Designing a minibinder against a HEPN domain-containing protein

A tyrosine stands partway along one helix of our target, a HEPN domain-containing protein from the Microgenomates group. Its broad ring can lie against nonpolar side chains, and its hydroxyl can form hydrogen bonds. The binder is a helical protein of 88 residues.

The target sequence is: MDKNNQILAKEWFDSAISDYQYAQVGLKEEMVFPQVAFLSQQIAEKFLKGFLILNQVEPPRMHELPKLLDECIKVDLSLEKIRDACEILTGFYIETRYPPDIPDYTKEEILDAFEKAKVVKEAIEKIISLSSPTL

The starting binder is: GKKEFVEEELKEIENSDIPLWLKSILKNVIQFFAPARPEGQLKLLDIFQEIMRERLKSVPEEERKEVKKIAEKYEKKLRKKFEELIKE

The predicted pose of the binder on its target:
């Protein structure tokens, strides 16, 4: 078992959890609401890449969540259940510039994006806890 | 201005030796500073403080002092700069 992959995967998961916590507070404060949609895509991207790394797969350098999911399902077919979430979330990716150019999303779009990020996060966390308690 | 500040701070954070999860929080604060309304710009730092309080509970006890010190350093630096930029 490759301990470096476990350490690197944990770094990706920790980064995604930080985005998740930031998004939760952003939803509460409403003033950062549009950013939550972008963060929701980032949360899912980081969980998918972390999952691949944990399973000794080099993640593709891409932001397209359905393509990242295609790689994840080669490892665990049960992840097909999150495809709808990945297809919705991939549309919230923003090619970042300084300052970022964030669309004026509706509140419904933002809340749906965060719920979809939660679906991805929880699906991957469940697999990790069941299949690799020590991986 | 804001553009130069954002570019410089993101580069500094990316090149730093801090944990990736802390980089992510700091990047979110800095990257979204420009589109926030003036009153919301300082709220981004309040969000940072709240998240840090919760994440420090997950840091091993022997590392908490150093991580807290790093986080407080960045929080103070960013608050000073955000306040300066709001005043113009």

All structures and outcomes below come from a structural model, so they are plausible predictions that no experiment has checked. Each variant is made from the best design so far and compared with it. At the outset, the model cannot place the binder on the target with confidence.

Variant 1 changes serine 24 to aspartate and asparagine 28 to arginine, and the pair is predicted to be neutral. It puts opposite charges a turn apart on the binder's second helix, but the placement stays uncertain and the starting design is kept.

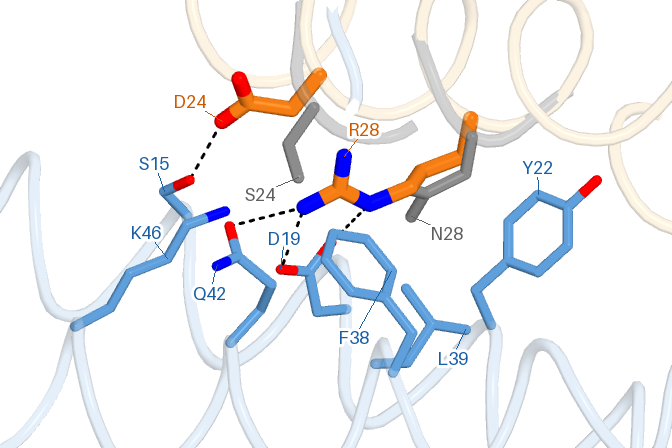
Serine 24 to aspartate and asparagine 28 to arginine with target Asp19, Tyr22 and Lys46, showing old side chains in gray, new ones in orange and target residues in blue. Only one of the repeated predictions is pictured each time, with dashes for its possible hydrogen bonds; only those that persist from model to model count as bonds in the text.

Variant 2, serine 24 to methionine with leucine 44 to isoleucine, ranks lower. A small hydroxyl gives way to a long nonpolar chain, and the third helix gains a β-branched residue. Without a reliable pose, contacts cannot explain the decline.

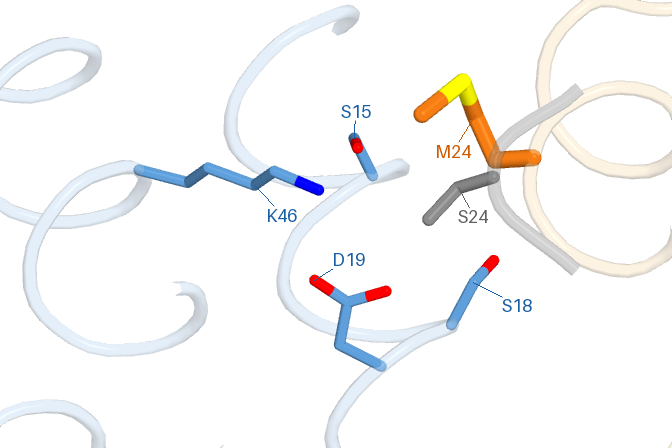
Serine 24 to methionine, with target Ser15, Ser18, Asp19 and Lys46.

Changing asparagine 28 to tryptophan and isoleucine 47 to methionine, in variant 3, is predicted to be deleterious. One change adds bulk and the other flexibility, but the binder still has no settled position from which to judge either.

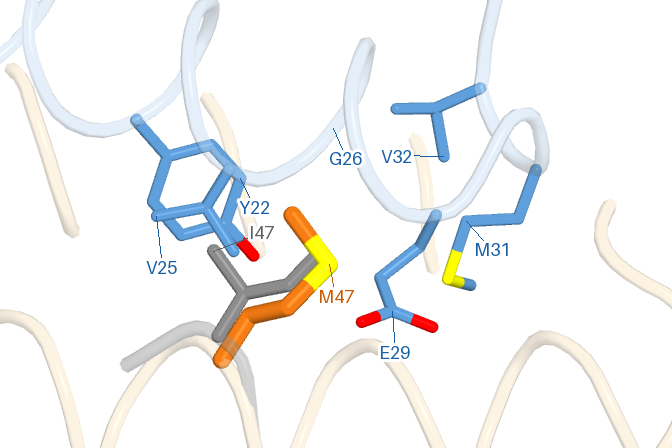
Isoleucine 47 to methionine, with target Tyr22, Val25, Met31 and Val32.

Variant 4 takes leucine 20 to glutamine and proline 35 to serine, and is predicted to be tolerated. The second helix and the loop after it become more polar, with no clearer docking and no reason to keep the changes.

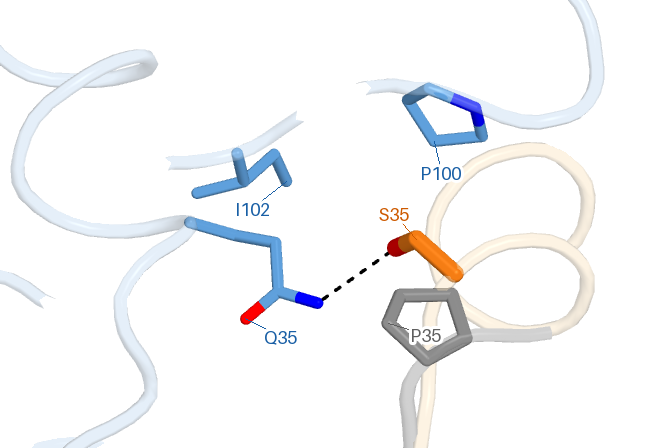
Proline 35 to serine, with target Gln35, Pro100 and Ile102.

In variant 5, proline 35 to threonine and arginine 55 to threonine leave the ranking about where it is. Removing the loop's rigid ring and a positive charge from the third helix does not resolve the pose.

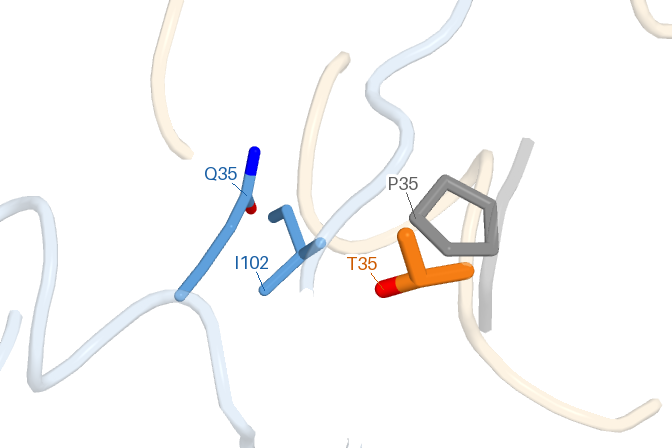
Proline 35 to threonine, with target Gln35 and Ile102.

Variant 6, glutamate 7 to glutamine, is predicted to be neutral. It removes a charge from the first helix while preserving shape. The placement remains doubtful, so the starting design is still the best design so far.

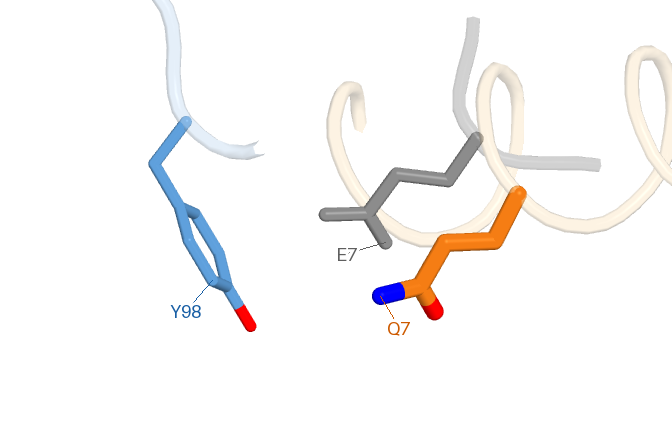
Glutamate 7 to glutamine, with target Tyr98.

With lysine 27 to arginine and isoleucine 51 to valine, variant 7 is expected to be a far stronger binder. A defined pose appears, in which the binder's Val51, on the third helix, rests against target Gln21 and Tyr22, while its Arg27 only grazes target Thr96. Valine is one carbon smaller than isoleucine and may let the helix sit closer, although we cannot divide the credit between the changes. Both are carried forward.

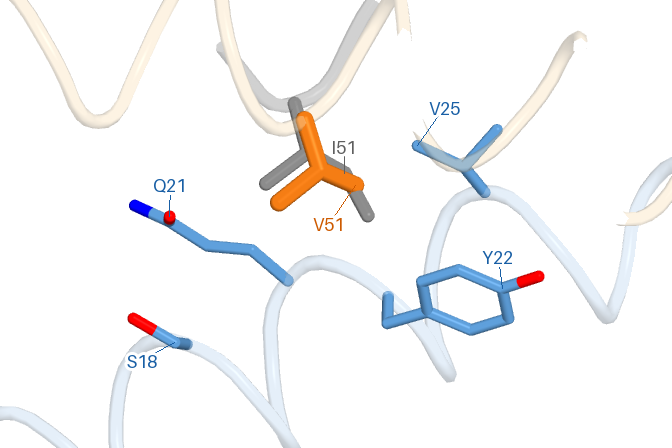
Isoleucine 51 to valine, with target Ser18, Gln21, Tyr22 and Val25.

Variant 8 changes phenylalanine 32 to valine and glutamate 50 to lysine, and ranks far lower. The binder's Phe32 had lain against target Pro34, Gln35, Phe38, Ile94 and Ile102, and its Glu50 against target Val25. Now the pose is uncertain again. Either the loss of the ring or the charge reversal, near target Lys28, could be responsible.

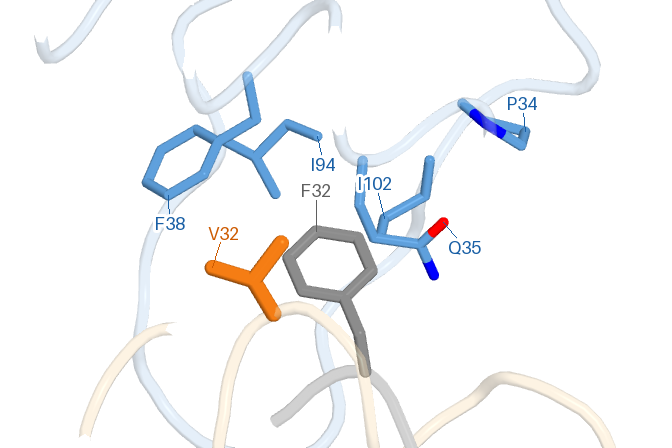
Phenylalanine 32 to valine, with target Pro34, Gln35, Phe38, Ile94 and Ile102.

Isoleucine 25 to aspartate and valine 67 to alanine make up variant 9, which is predicted to bind much more weakly. The isoleucine had covered target Ser18 and Tyr22. Aspartate still touches Tyr22 and hydrogen bonds to Ser18, but it brings a negative charge close to target Asp19, a likely source of repulsion. The binder's Leu20 and Trp21 also leave target Ser15. Position 67 has no lasting contact with the target, though it could matter to the binder's fold.

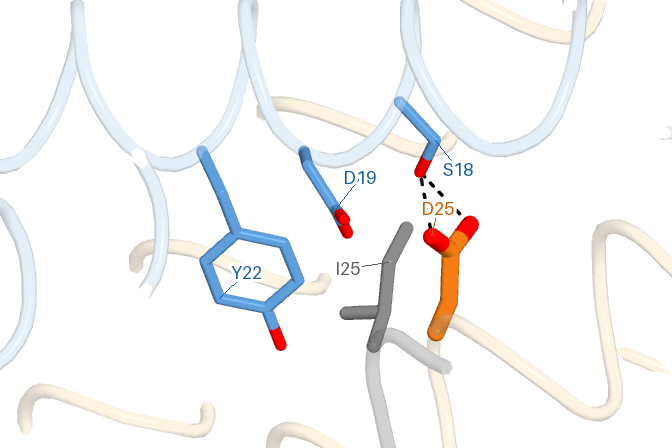
Isoleucine 25 to aspartate, with target Ser18, Asp19 and Tyr22.

Variant 10, phenylalanine 32 to serine with glycine 40 to arginine, is predicted to be beneficial. The binder's Ser32 gives up the ring's broad contact and hydrogen bonds to target Tyr22. In the binder's loop, where glycine had just brushed target Met31 and Val32, Arg40 lies along Met31 and hydrogen bonds to the backbone of target Glu30. The binder's Asn28 gains hydrogen bonds to target Asp19 and, through the backbone, Tyr22.

There are apparent costs: the binder's Ile25 loses touch with Tyr22, and its Arg27 nears the like charge of target Lys46. The new polar contacts seem to outweigh these, and the large ring at 32 is evidently dispensable in this combination. Both changes enter the best design so far.

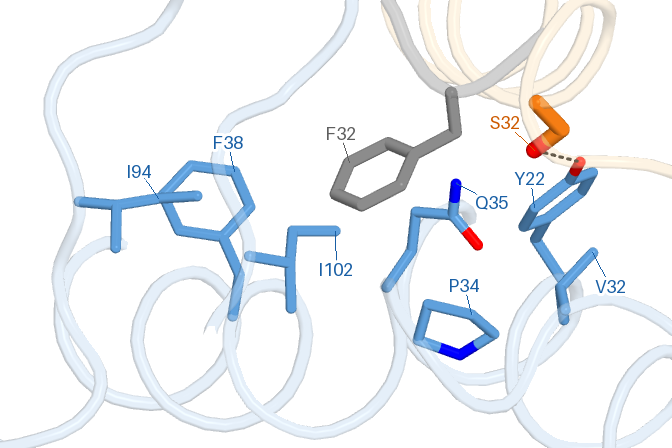
Phenylalanine 32 to serine, with target Tyr22, Gln35, Phe38 and their neighbors.

Variant 11 changes valine 6 to asparagine and isoleucine 47 to phenylalanine, and is predicted to be severely damaging. The binder's Val6 had touched target Tyr98, and its Ile47 had nestled among target Tyr22, Val25 and Met31. The model can no longer dock the binder reliably. A rigid ring may be too large for that hollow, but the polar replacement at 6 could also contribute.

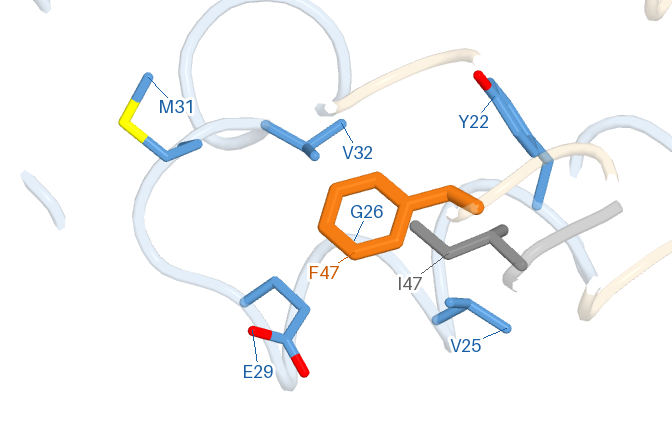
Isoleucine 47 to phenylalanine, with target Tyr22, Val25, Met31 and Val32.

For variant 12, valine 29 to phenylalanine with valine 59 to alanine, the ranking falls sharply. The binder's Val29 had sat against target Tyr22, which the larger phenylalanine hardly reaches. The backbone hydrogen bond from the binder's Asn28 to Tyr22 disappears, as does the contact of its Ile47 with target Met31, although some new contacts form. The ring probably disturbs the fit around the tyrosine; position 59 stays off the interface.

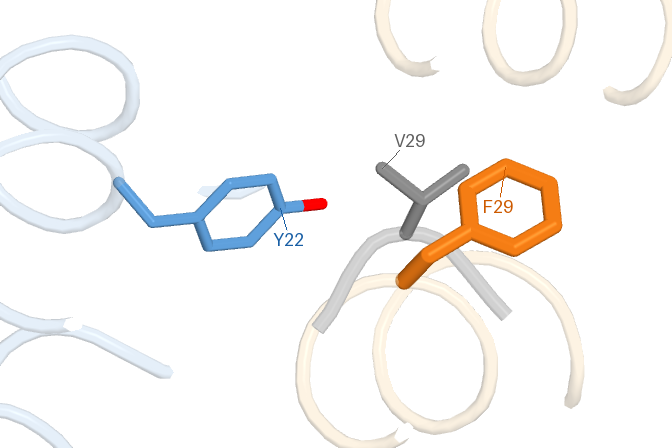
Valine 29 to phenylalanine, with target Tyr22.

Variant 13, asparagine 28 to threonine with proline 35 to glycine, is expected to be a weaker binder. Threonine touches target Tyr22 and Leu39 but lacks the hydrogen bonds that asparagine made to Asp19 and Tyr22. Glycine gives up proline's contact with target Pro100, and the binder's Ser32 loses its bond to Tyr22. New packing elsewhere apparently fails to make up for the lost bonds and a presumably looser loop.

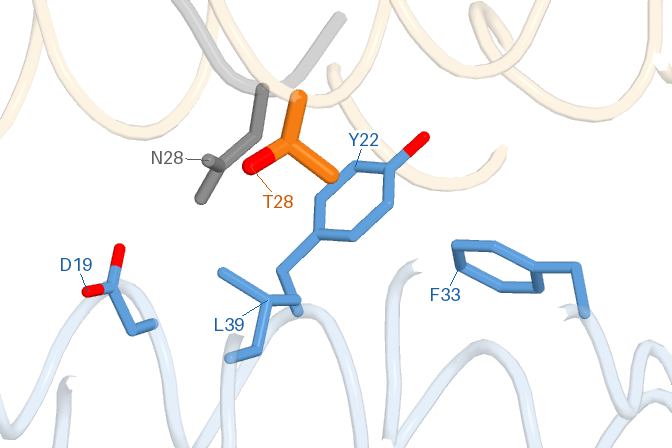
Asparagine 28 to threonine, with target Asp19, Tyr22, Phe33 and Leu39.

Variant 14 has a single change, isoleucine 47 to aspartate, and is predicted to bind far more weakly. Of the target's Tyr22, Val25 and Met31, aspartate keeps only Val25, and its charge lies near target Glu29. The binder's Arg40, Lys43 and Leu44 all leave Met31, although Arg40 finds a salt bridge with Glu29. Because the change stands alone, it is good evidence that this spot suits a nonpolar side chain much better than an acidic one.

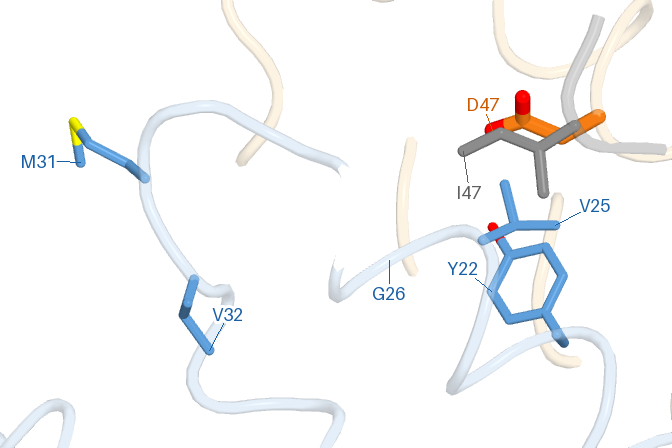
Isoleucine 47 to aspartate, with target Tyr22, Val25, Met31 and Val32.

Lysine 3 to methionine, variant 15, is predicted to be tolerated. The lysine had only skimmed target Tyr98, whereas methionine rests on target Pro99. The binder's Val51 gains target Val25 while its Glu54 loses target Gln21. Extra contact at this edge seems to buy little, and the change is not kept.

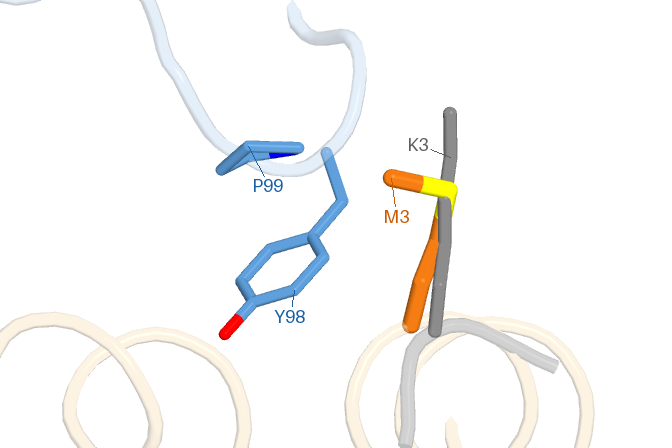
Lysine 3 to methionine, with target Tyr98 and Pro99.

Variant 16 changes phenylalanine 33 to leucine and alanine 34 to glycine, and is predicted to be strongly deleterious. The binder's Ala34 had lain against target Tyr98, with its Phe33 in marginal contact, and neither replacement holds on to the target. The hydrogen bonds from the binder's Asn28 backbone and Ser32 to target Tyr22 go too. Smaller, more flexible residues at the end of the second helix may unsettle the turns before them.

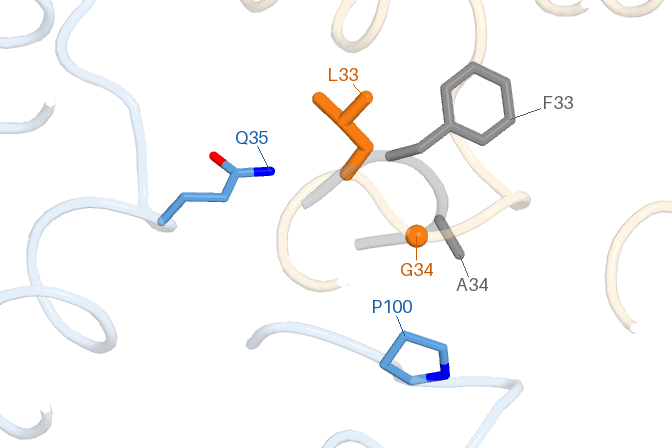
Alanine 34 to glycine and phenylalanine 33 to leucine, with the old binder laid onto the new pose and target Gln35 and Pro100 drawn.

Variant 17, isoleucine 25 to leucine, is predicted to bind more tightly. In the best design so far, isoleucine touches target Ser18; leucine lies against target Tyr22 instead. The two are isomers, but leucine branches farther from the backbone and suits a helix better, which may help it meet the ring. The gain comes despite the loss of a hydrogen bond from the binder's Arg55 to Ser18, and Leu25 is carried forward.

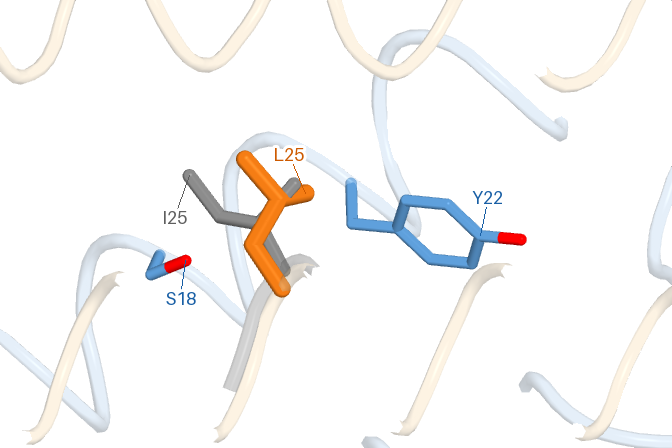
Isoleucine 25 to leucine, with target Ser18 and Tyr22.

Variant 18 takes leucine 25 to arginine and asparagine 28 to histidine, and ranks much lower. Arginine keeps contact with target Tyr22 and forms a salt bridge with target Asp19. Histidine, however, trades asparagine's hydrogen bonds for contact with target Gln35, Phe38 and Leu39. The pose shifts, the binder's Ser24 loses its bond to Asp19, and its Trp21 leaves target Asp14 and Ser18. An attractive salt bridge is apparently poor compensation for a disrupted network.

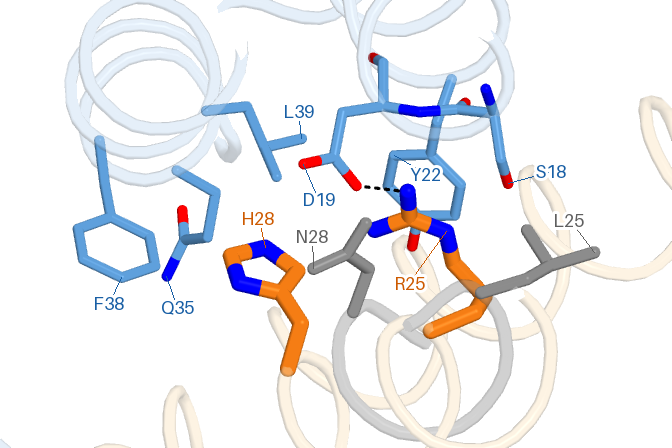
Asparagine 28 to histidine and leucine 25 to arginine, with target Asp19, Tyr22, Gln35, Phe38 and Leu39.

Serine 32 to methionine and proline 35 to threonine, in variant 19, are together predicted to be damaging. Methionine spreads over target Tyr22, Phe33, Gln35 and Leu39 but forfeits serine's hydrogen bond to Tyr22. Threonine keeps the contact with target Pro100 and adds a bond to Gln35. Meanwhile, backbone hydrogen bonds from the binder's Asn28 to Tyr22 and from its Ala34 to target Tyr98 are lost. These particular bonds may be worth more than the added packing.

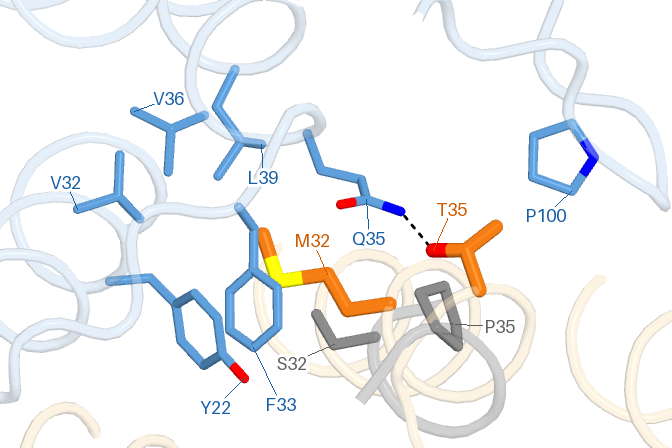
Serine 32 to methionine and proline 35 to threonine, with target Tyr22, Phe33, Gln35, Leu39 and Pro100.

The best design overall is variant 17, which differs from the start by Leu25, Arg27, Ser32, Arg40 and Val51. It ranks far higher than the starting design, and its interface is predicted with confidence.

Its sequence is: GKKEFVEEELKEIENSDIPLWLKSLLRNVIQSFAPARPERQLKLLDIFQEVMRERLKSVPEEERKEVKKIAEKYEKKLRKKFEELIKE

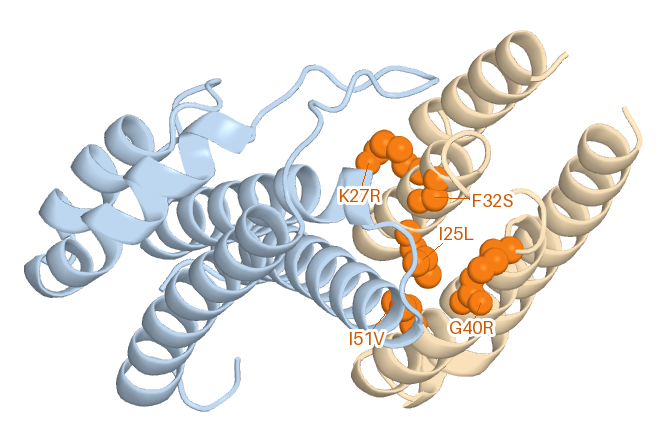
The whole final complex, with the target in pale blue, the binder in pale orange and the side chains that differ from the start as orange spheres.

The predictions favor a binder that surrounds target Tyr22 with modestly sized aliphatic side chains: leucine at 25 and valine at 29 from the second helix, and isoleucine at 47 and valine at 51 from the third. Binder Ile47 also meets target Val25 and Met31, and binder Arg40, Lys43 and Leu44 help cover that methionine. Only positions 25 and 47 in this group are tested by single changes, so they give the firmest lessons.

Beside this patch, the model prefers small polar residues, with the binder's Ser24 bonding to target Asp19 and Lys46, its Asn28 to Asp19 and Tyr22, and its Ser32 to Tyr22. The binder's Ala34 and Pro35 meet the target loop at Tyr98 and Pro100. Salt bridges line the rim, from binder Lys43, Glu50 and Arg55 to target Glu29, Lys28 and Asp14, respectively.

The predictions argue against an acid at binder position 47 and, less certainly because the changes come in pairs, against charge at 25, aromatic rings at 29 or 47, glycine at 34 or 35, and replacements at 28 or 32 that sacrifice the hydrogen bonds around Tyr22.